The target is a cupin type-2 domain-containing protein from Thermoprotei, and the sequence here may cover just one domain of it.

Target sequence: MVKYFRIREVSLEKRENYLRKIFLETTINNFPIAFLKVIIPKGVTAKKHYHEKHAEVFVFLNGLGVVIVESNGKKEKFIVKKGDFMLINPKEKHTVRAVSKDLELLVIKIPYIPKDKTIVCS

The starting binder is a helical miniprotein of 66 residues: KSVVEQLLDLLKADPDFKANKDRDQVYEEFKALLEEAERNGKTEDELYEVFDAKFTEFMREVIRQQ

Here is the predicted structure of the unmutated complex.
């Protein structure tokens, strides 16, 4: 059965210092996938973290942000805005920061594994 | 606080700005640009766009140097 969503109409819940909603949790051929709407308020940084097993896709919908990805001794910074796409691989440490405006993005967790998040204290 | 002052406060709190060795000069460039835009009658939304464009240029330079 087809799933249809207008992401603009998805309501959000506060989690830590940002807003999110898992608006679709599904299984395709026994493979779990979750789709989230996320808003990071202006000037806020989602804490550095990584995932042991799942990848995340970010599709940026509005605002200006900075993403920092650290892996295998390398640190890369990306300016992100509407229309940009990122795939974050398992074990890649990352932070996401909103600059002057709220940063809105679609997040896809592949596979979706509840609690697969490790906060990195620096 | 004015929109310009709010934007300059956001800049001062930014981790990449704070870590930049040329931050005093960068701050004055942002301030001059935003104050000129304000004197030219730019709206709040236009001031945010001016800020975002300048911040993007700043970050491109940060990235290029690393």
């Amino acid at each position: 059965m087809v799933k249809y969503f207008r992401i603009r109409e998805v309501s959000l819940e506060k989690r830590e210092n940002y807003l999110r909603k898992i608006f679709l949790e599904t299984t395709i051929n026994n493979f779990p996938i979750a789709f989230l709407k996320v808003i990071i308020p202006k000037g806020v940084t989602a804490k550095k973290h990584y995932h042991e097993k799942h990848a995340e896709v970010f599709v940026f919908l509005n605002g200006l942000g900075v993403v920092i990805v650290e892996s295998n001794g390398k640190k890369e910074k990306f300016i992100v805005k509407k229309g940009d796409f990122m795939l974050i691989n398992p074990k890649e440490k990352h932070t996401v920061r909103a600059v002057s405006k709220d940063l809105e993005l679609l997040v896809i967790k592949i596979p979706y594994i509840p609690k697969d998040k490790t906060i990195v204290c620096s | 606080k004015s929109v310009v002052e709010q934007l300059l406060d956001l800049l001062k709190a930014d981790p990449d700005f704070k870590a930049n060795k040329d931050r005093d000069q960068v701050y004055e460039e942002f301030k001059a640009l935003l104050e000129e835009a304000e004197r030219n009658g730019k709206t709040e939304d236009e001031l945010y766009e001016v800020f975002d464009a300048k911040f993007t240029e700043f970050m491109r330079e940060v990235i290029r140097q690393q």

The site on the target combines strand residues Gly43, Val66, Lys77, Ile79 and Arg97 with loop residues Lys42, Leu64, Val99, Ser100 and Lys101. All structures and outcomes here are computed, not measured. Each round changes the best design so far, the incumbent, and is compared with it.

## Round 1: V62Q/I63Y

V62Q/I63Y is predicted to be very harmful. In the binder's fourth helix, Ile63 rests against the target's Lys77 and Ile79, while Val62 only grazes Lys77. The variant cannot be placed reliably on the target. A tyrosine ring may be too bulky here, but the two changes cannot be judged separately.

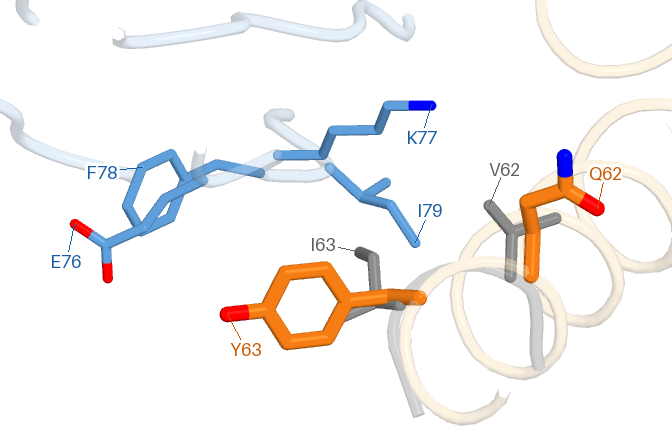
V62Q/I63Y laid onto the earlier pose near target Lys77 and Ile79, with old side chains gray, new ones orange and target residues blue. Here and below, any dashes link polar atoms that lie close in one sampled model; the description keeps to bonds found in a majority of the models.

## Round 2: F51H

F51H comes out ahead in the prediction and becomes the incumbent. The binder's Phe51, also in the fourth helix, lies against target Ser100, whereas histidine only brushes Ser100 and Val99. A smaller, more polar ring might sit more comfortably beside a serine, though the lighter contact does not itself explain the gain.

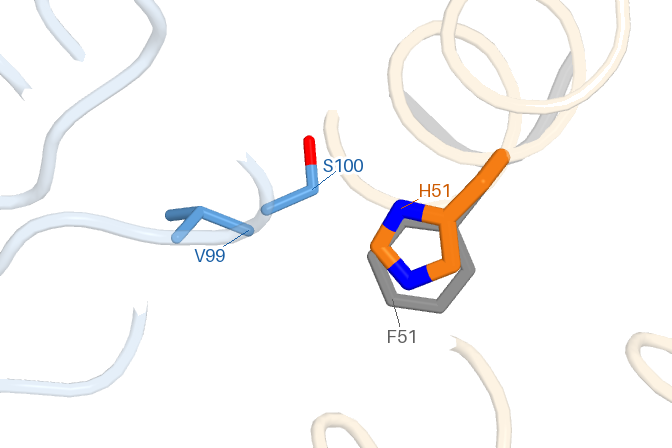
F51H beside target Val99 and Ser100.

## Round 3: D14S

The prediction puts D14S far behind. Asp14, in the binder loop before the second helix, forms a salt bridge with target Arg97. With serine there, no dependable pose emerges. Serine is shorter and neutral, so the lost charge pairing is the likely cause.

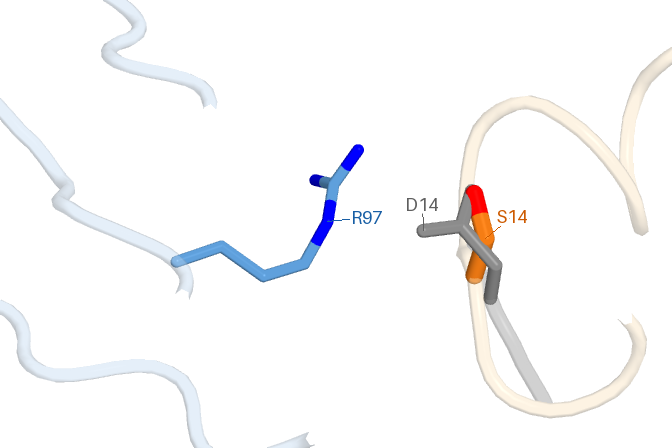
D14S overlaid on the earlier pose, next to target Arg97.

## Round 4: D16N

D16N is predicted to impair binding severely. From the binder's second helix, Asp16 makes salt bridges to target Lys77 and Arg97, and the variant's placement is uncertain. Asparagine keeps nearly the same shape without the charge, which suggests that hydrogen bonding alone is not enough for these basic partners.

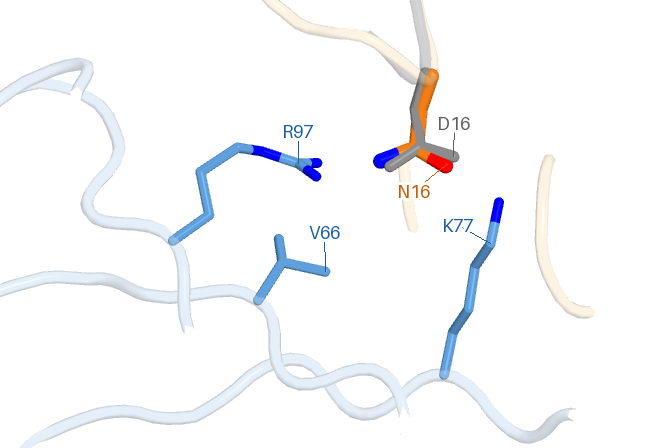
D16N on the earlier pose, with target Val66, Lys77 and Arg97.

## Round 5: L7F/D16E

Together, L7F/D16E fall far behind in the prediction. Leu7, in the binder's first helix, has only a glancing contact with target Ser100, while Asp16 pairs with Lys77 and Arg97. The model finds no convincing arrangement for the variant. Glutamate keeps the charge but reaches farther, so geometry may matter too, although the larger phenylalanine could equally be responsible.

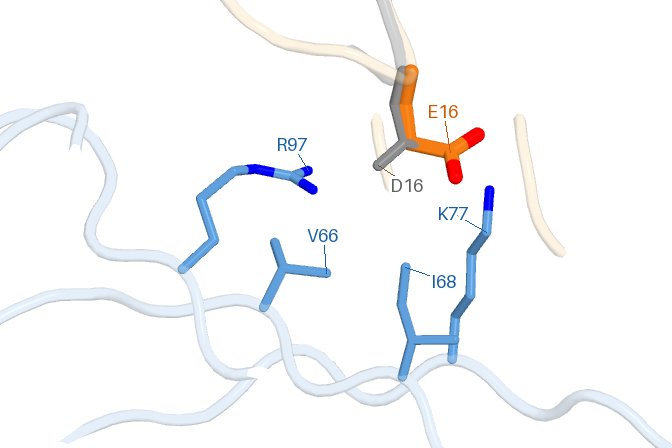
D16E superimposed on the earlier pose, near target Val66, Lys77 and Arg97.

## Round 6: F55L

A large predicted loss follows F55L. The binder's Phe55 sits in the fourth helix against target Leu64 and Val99, and the leucine variant has no trustworthy pose. Both side chains are hydrophobic, so this patch probably needs the size or flat face of the ring.

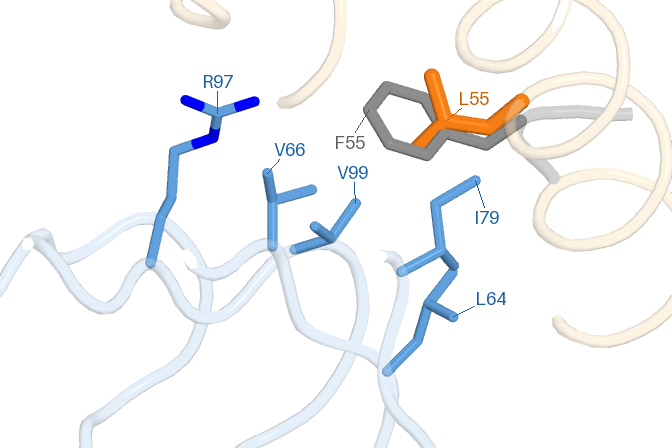
F55L among target Leu64, Val66, Ile79, Arg97 and Val99.

## Round 7: D52A

D52A is predicted to be strongly harmful. Asp52, in the binder's fourth helix, leans on target Leu64, hydrogen-bonds to Ser100 and forms a salt bridge with Lys101. Alanine can make neither polar interaction, which plausibly explains why the binder no longer docks convincingly.

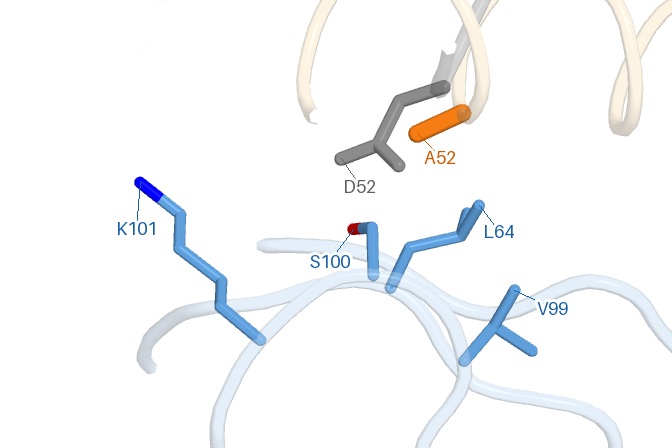
D52A facing target Leu64, Ser100 and Lys101.

## Round 8: Q6L/E49D

Q6L/E49D comes out far behind in the prediction. The binder's first-helix Gln6 just reaches target Lys42, and its fourth-helix Glu49 has no lasting contact with the target. The variant's pose is nevertheless unreliable. Such sparse contacts do not explain the loss, and neither change can be singled out.

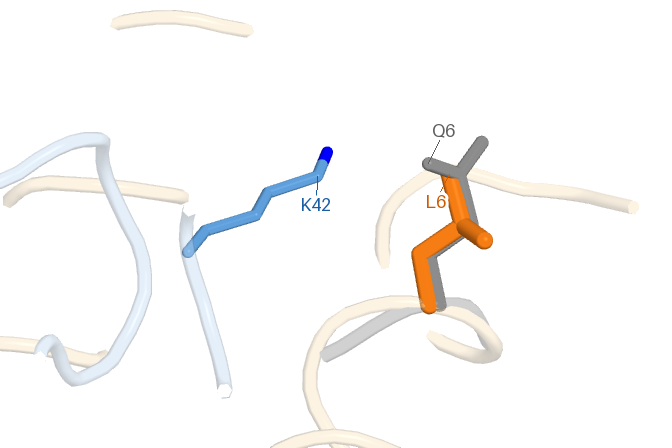
Q6L laid onto the earlier pose beside target Lys42.

## Round 9: D52Q

Binding is predicted to suffer greatly with D52Q. The binder's Asp52 again gives up its place against target Leu64, Ser100 and Lys101, and no credible pose results. Glutamine can hydrogen-bond, but it is longer and uncharged. Taken with the alanine result, this suggests a need for a short, negatively charged side chain.

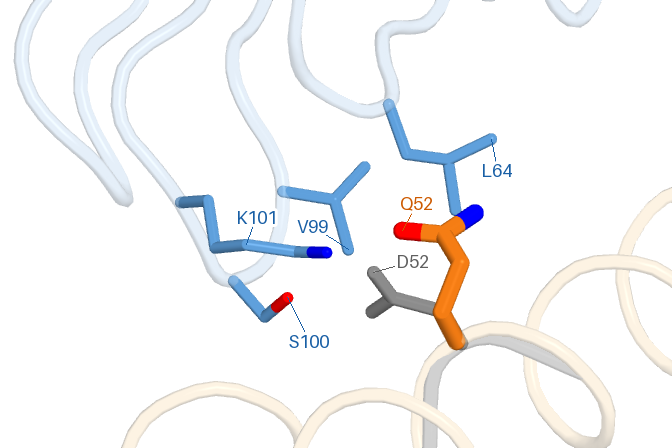
D52Q on the earlier pose, near target Leu64, Ser100 and Lys101.

## Round 10: K1M/T56I

K1M/T56I is predicted to improve binding, and both changes join F51H in the incumbent. At the binder's N-terminus, neither lysine nor methionine keeps a contact with the target. In its fourth helix, Thr56 touches target Ile79, while Ile56 reaches Leu64 as well. Replacing a hydroxyl with more hydrocarbon should suit these nonpolar neighbors. That makes T56I the likelier contributor, but it is not tested alone.

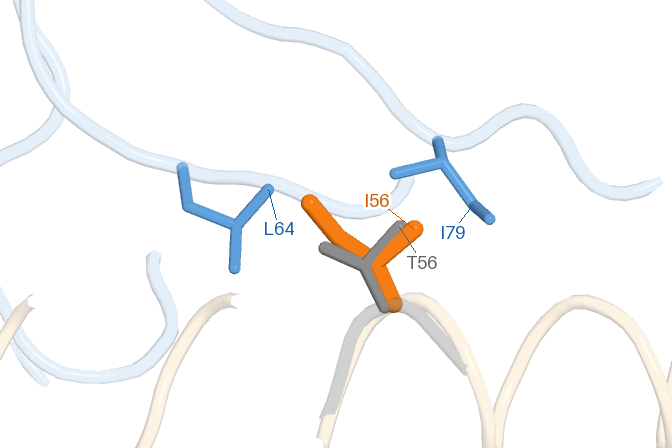
T56I next to target Leu64 and Ile79.

## Round 11: I63R

I63R is predicted to do substantial harm. The binder's Ile63 nestles against target Lys77 and Ile79, and arginine trades that packing for a hydrogen bond to the Lys77 backbone. It also brings positive charge near a lysine. Along with the tyrosine variant in round 1, this suggests that a compact hydrophobic side chain fits best.

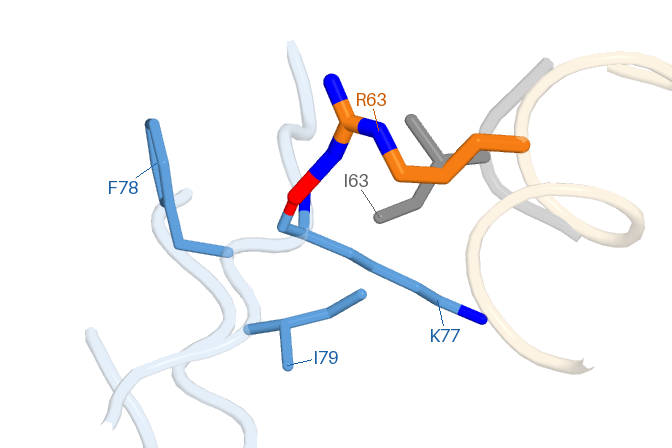
I63R alongside target Lys77, Phe78 and Ile79.

## Round 12: Q6N/Y48E

In the prediction, Q6N/Y48E comes out behind. The binder's Tyr48, in the fourth helix, hydrogen-bonds to target Lys42 and lies against Ser100 and Lys101. Glutamate keeps only the packing on Lys101. Binder Asn6 lacks the faint Lys42 contact of Gln6, and binder Leu10 also comes away from Ser100. Thinner packing around that serine may be the cost, though either change could contribute.

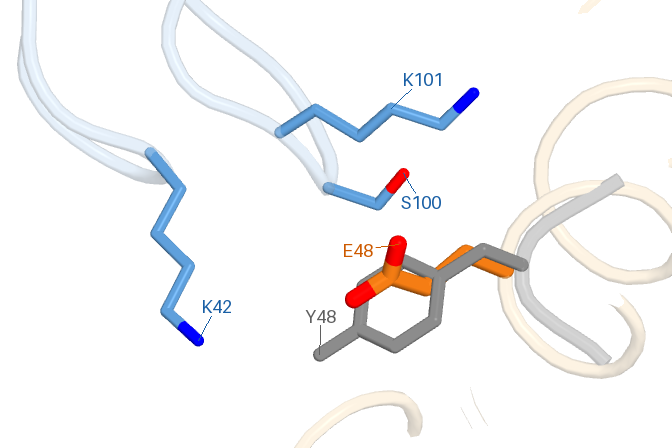
Y48E near target Lys42, Ser100 and Lys101.

## Round 13: R60S

R60S is predicted to be harmless, but it brings no clear gain and is not carried forward. At this position in the binder's fourth helix, arginine and serine both only skim target Ile79. The long, charged side chain appears to add little to the interface.

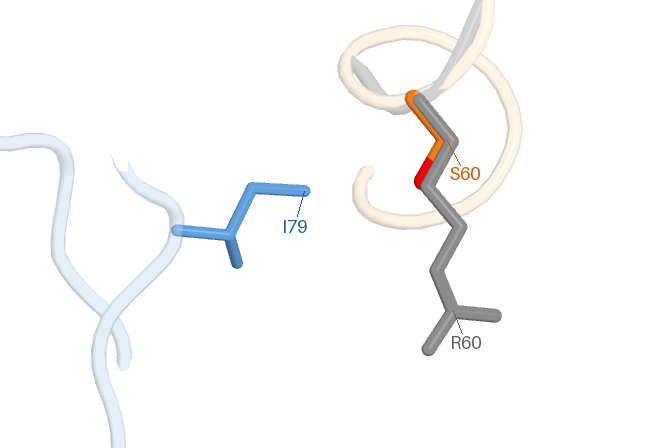
R60S beside target Ile79.

## Round 14: F55L

Tried on the current incumbent, F55L is again predicted to impair binding badly. The binder's Phe55 now rests on target Val99, and leucine once more leaves the pose uncertain. The neighboring Ile56 apparently cannot make up for the missing ring.

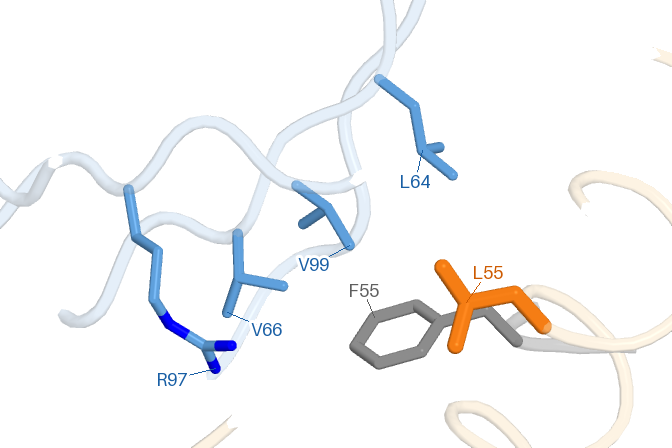
F55L with target Leu64, Val66, Arg97 and Val99.

## Round 15: L7Y/L10F

L7Y/L10F lands far behind in the prediction. In the binder's first helix, Tyr7 presses on target Ser100, which Leu7 only grazes, and Phe10 extends Leu10's Ser100 contact to Lys42 and Gly43. Binder His51 gains a hydrogen bond to Ser100, but binder Tyr48 loses its packing there. The larger rings may crowd this loop and disturb the existing fit, so more contact need not mean a better interface.

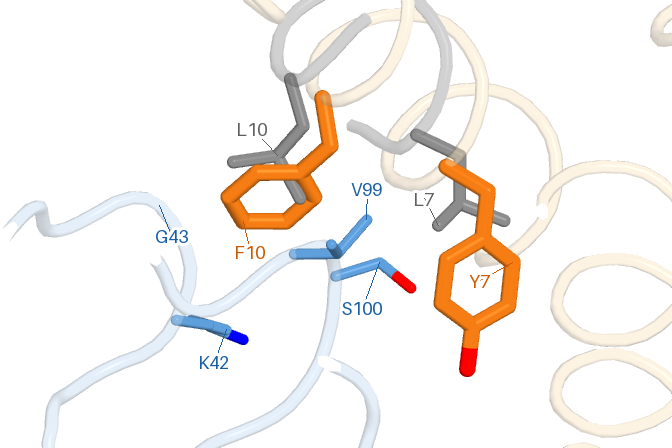
L7Y/L10F around target Lys42, Gly43, Val99 and Ser100.

## Round 16: Y48H

Y48H comes out about level in the prediction, so the incumbent keeps its tyrosine. The binder's His48 still lies against target Ser100 and Lys101 but lacks Tyr48's hydrogen bond to Lys42. That bond therefore looks dispensable. Set beside the glutamate variant, the result suggests that a ring covering the loop matters more.

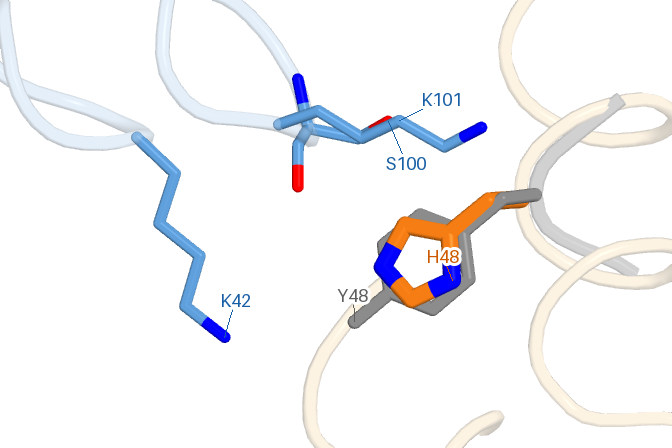
Y48H near target Lys42, Ser100 and Lys101.

## Round 17: D16Y/M59H

D16Y/M59H is predicted to be highly damaging. In the incumbent, Asp16 pairs with target Lys77 and Arg97, and fourth-helix Met59 lies across target Val66 and Ile79. The variant cannot be positioned with any certainty. Tyrosine removes the charge, as asparagine does in round 4, and histidine brings a polar ring to a nonpolar patch. Either could be enough.

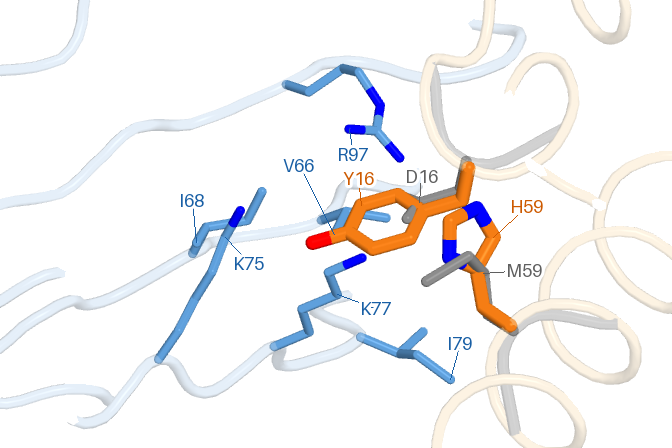
D16Y/M59H overlaid on the earlier pose, with target Val66, Lys77, Ile79 and Arg97.

## The resulting design

The best design carries K1M/F51H/T56I. It comes out far ahead of the start in the prediction, and its interface is modelled with confidence.

Final sequence: MSVVEQLLDLLKADPDFKANKDRDQVYEEFKALLEEAERNGKTEDELYEVHDAKFIEFMREVIRQQ

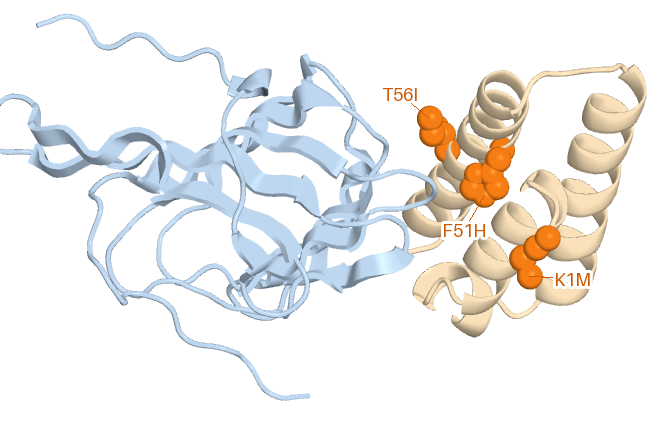
The final complex, with the target pale blue, the binder pale orange and side chains that differ from the start as orange spheres.

## What this target wants

The predictions favor aspartates facing the target's basic residues: binder Asp14 with Arg97, Asp16 with Lys77 and Arg97, and Asp52 with Lys101 and Ser100. A neutral replacement at any of these positions is predicted to be very costly.

They also favor close hydrophobic cover for target Leu64, Val66, Ile79 and Val99. The binder supplies it with an aromatic Phe55 and nonpolar Ile56, Met59 and Ile63, although the evidence at 56 and 59 comes only from paired changes. Near target Ser100, histidine is preferred to phenylalanine at binder position 51, and either tyrosine or histidine serves at 48. Binder position 60 tolerates serine.

The changes to avoid, on these predictions, are shrinking the binder's Phe55 to leucine, putting arginine at 63, and enlarging both Leu7 and Leu10 into aromatic residues.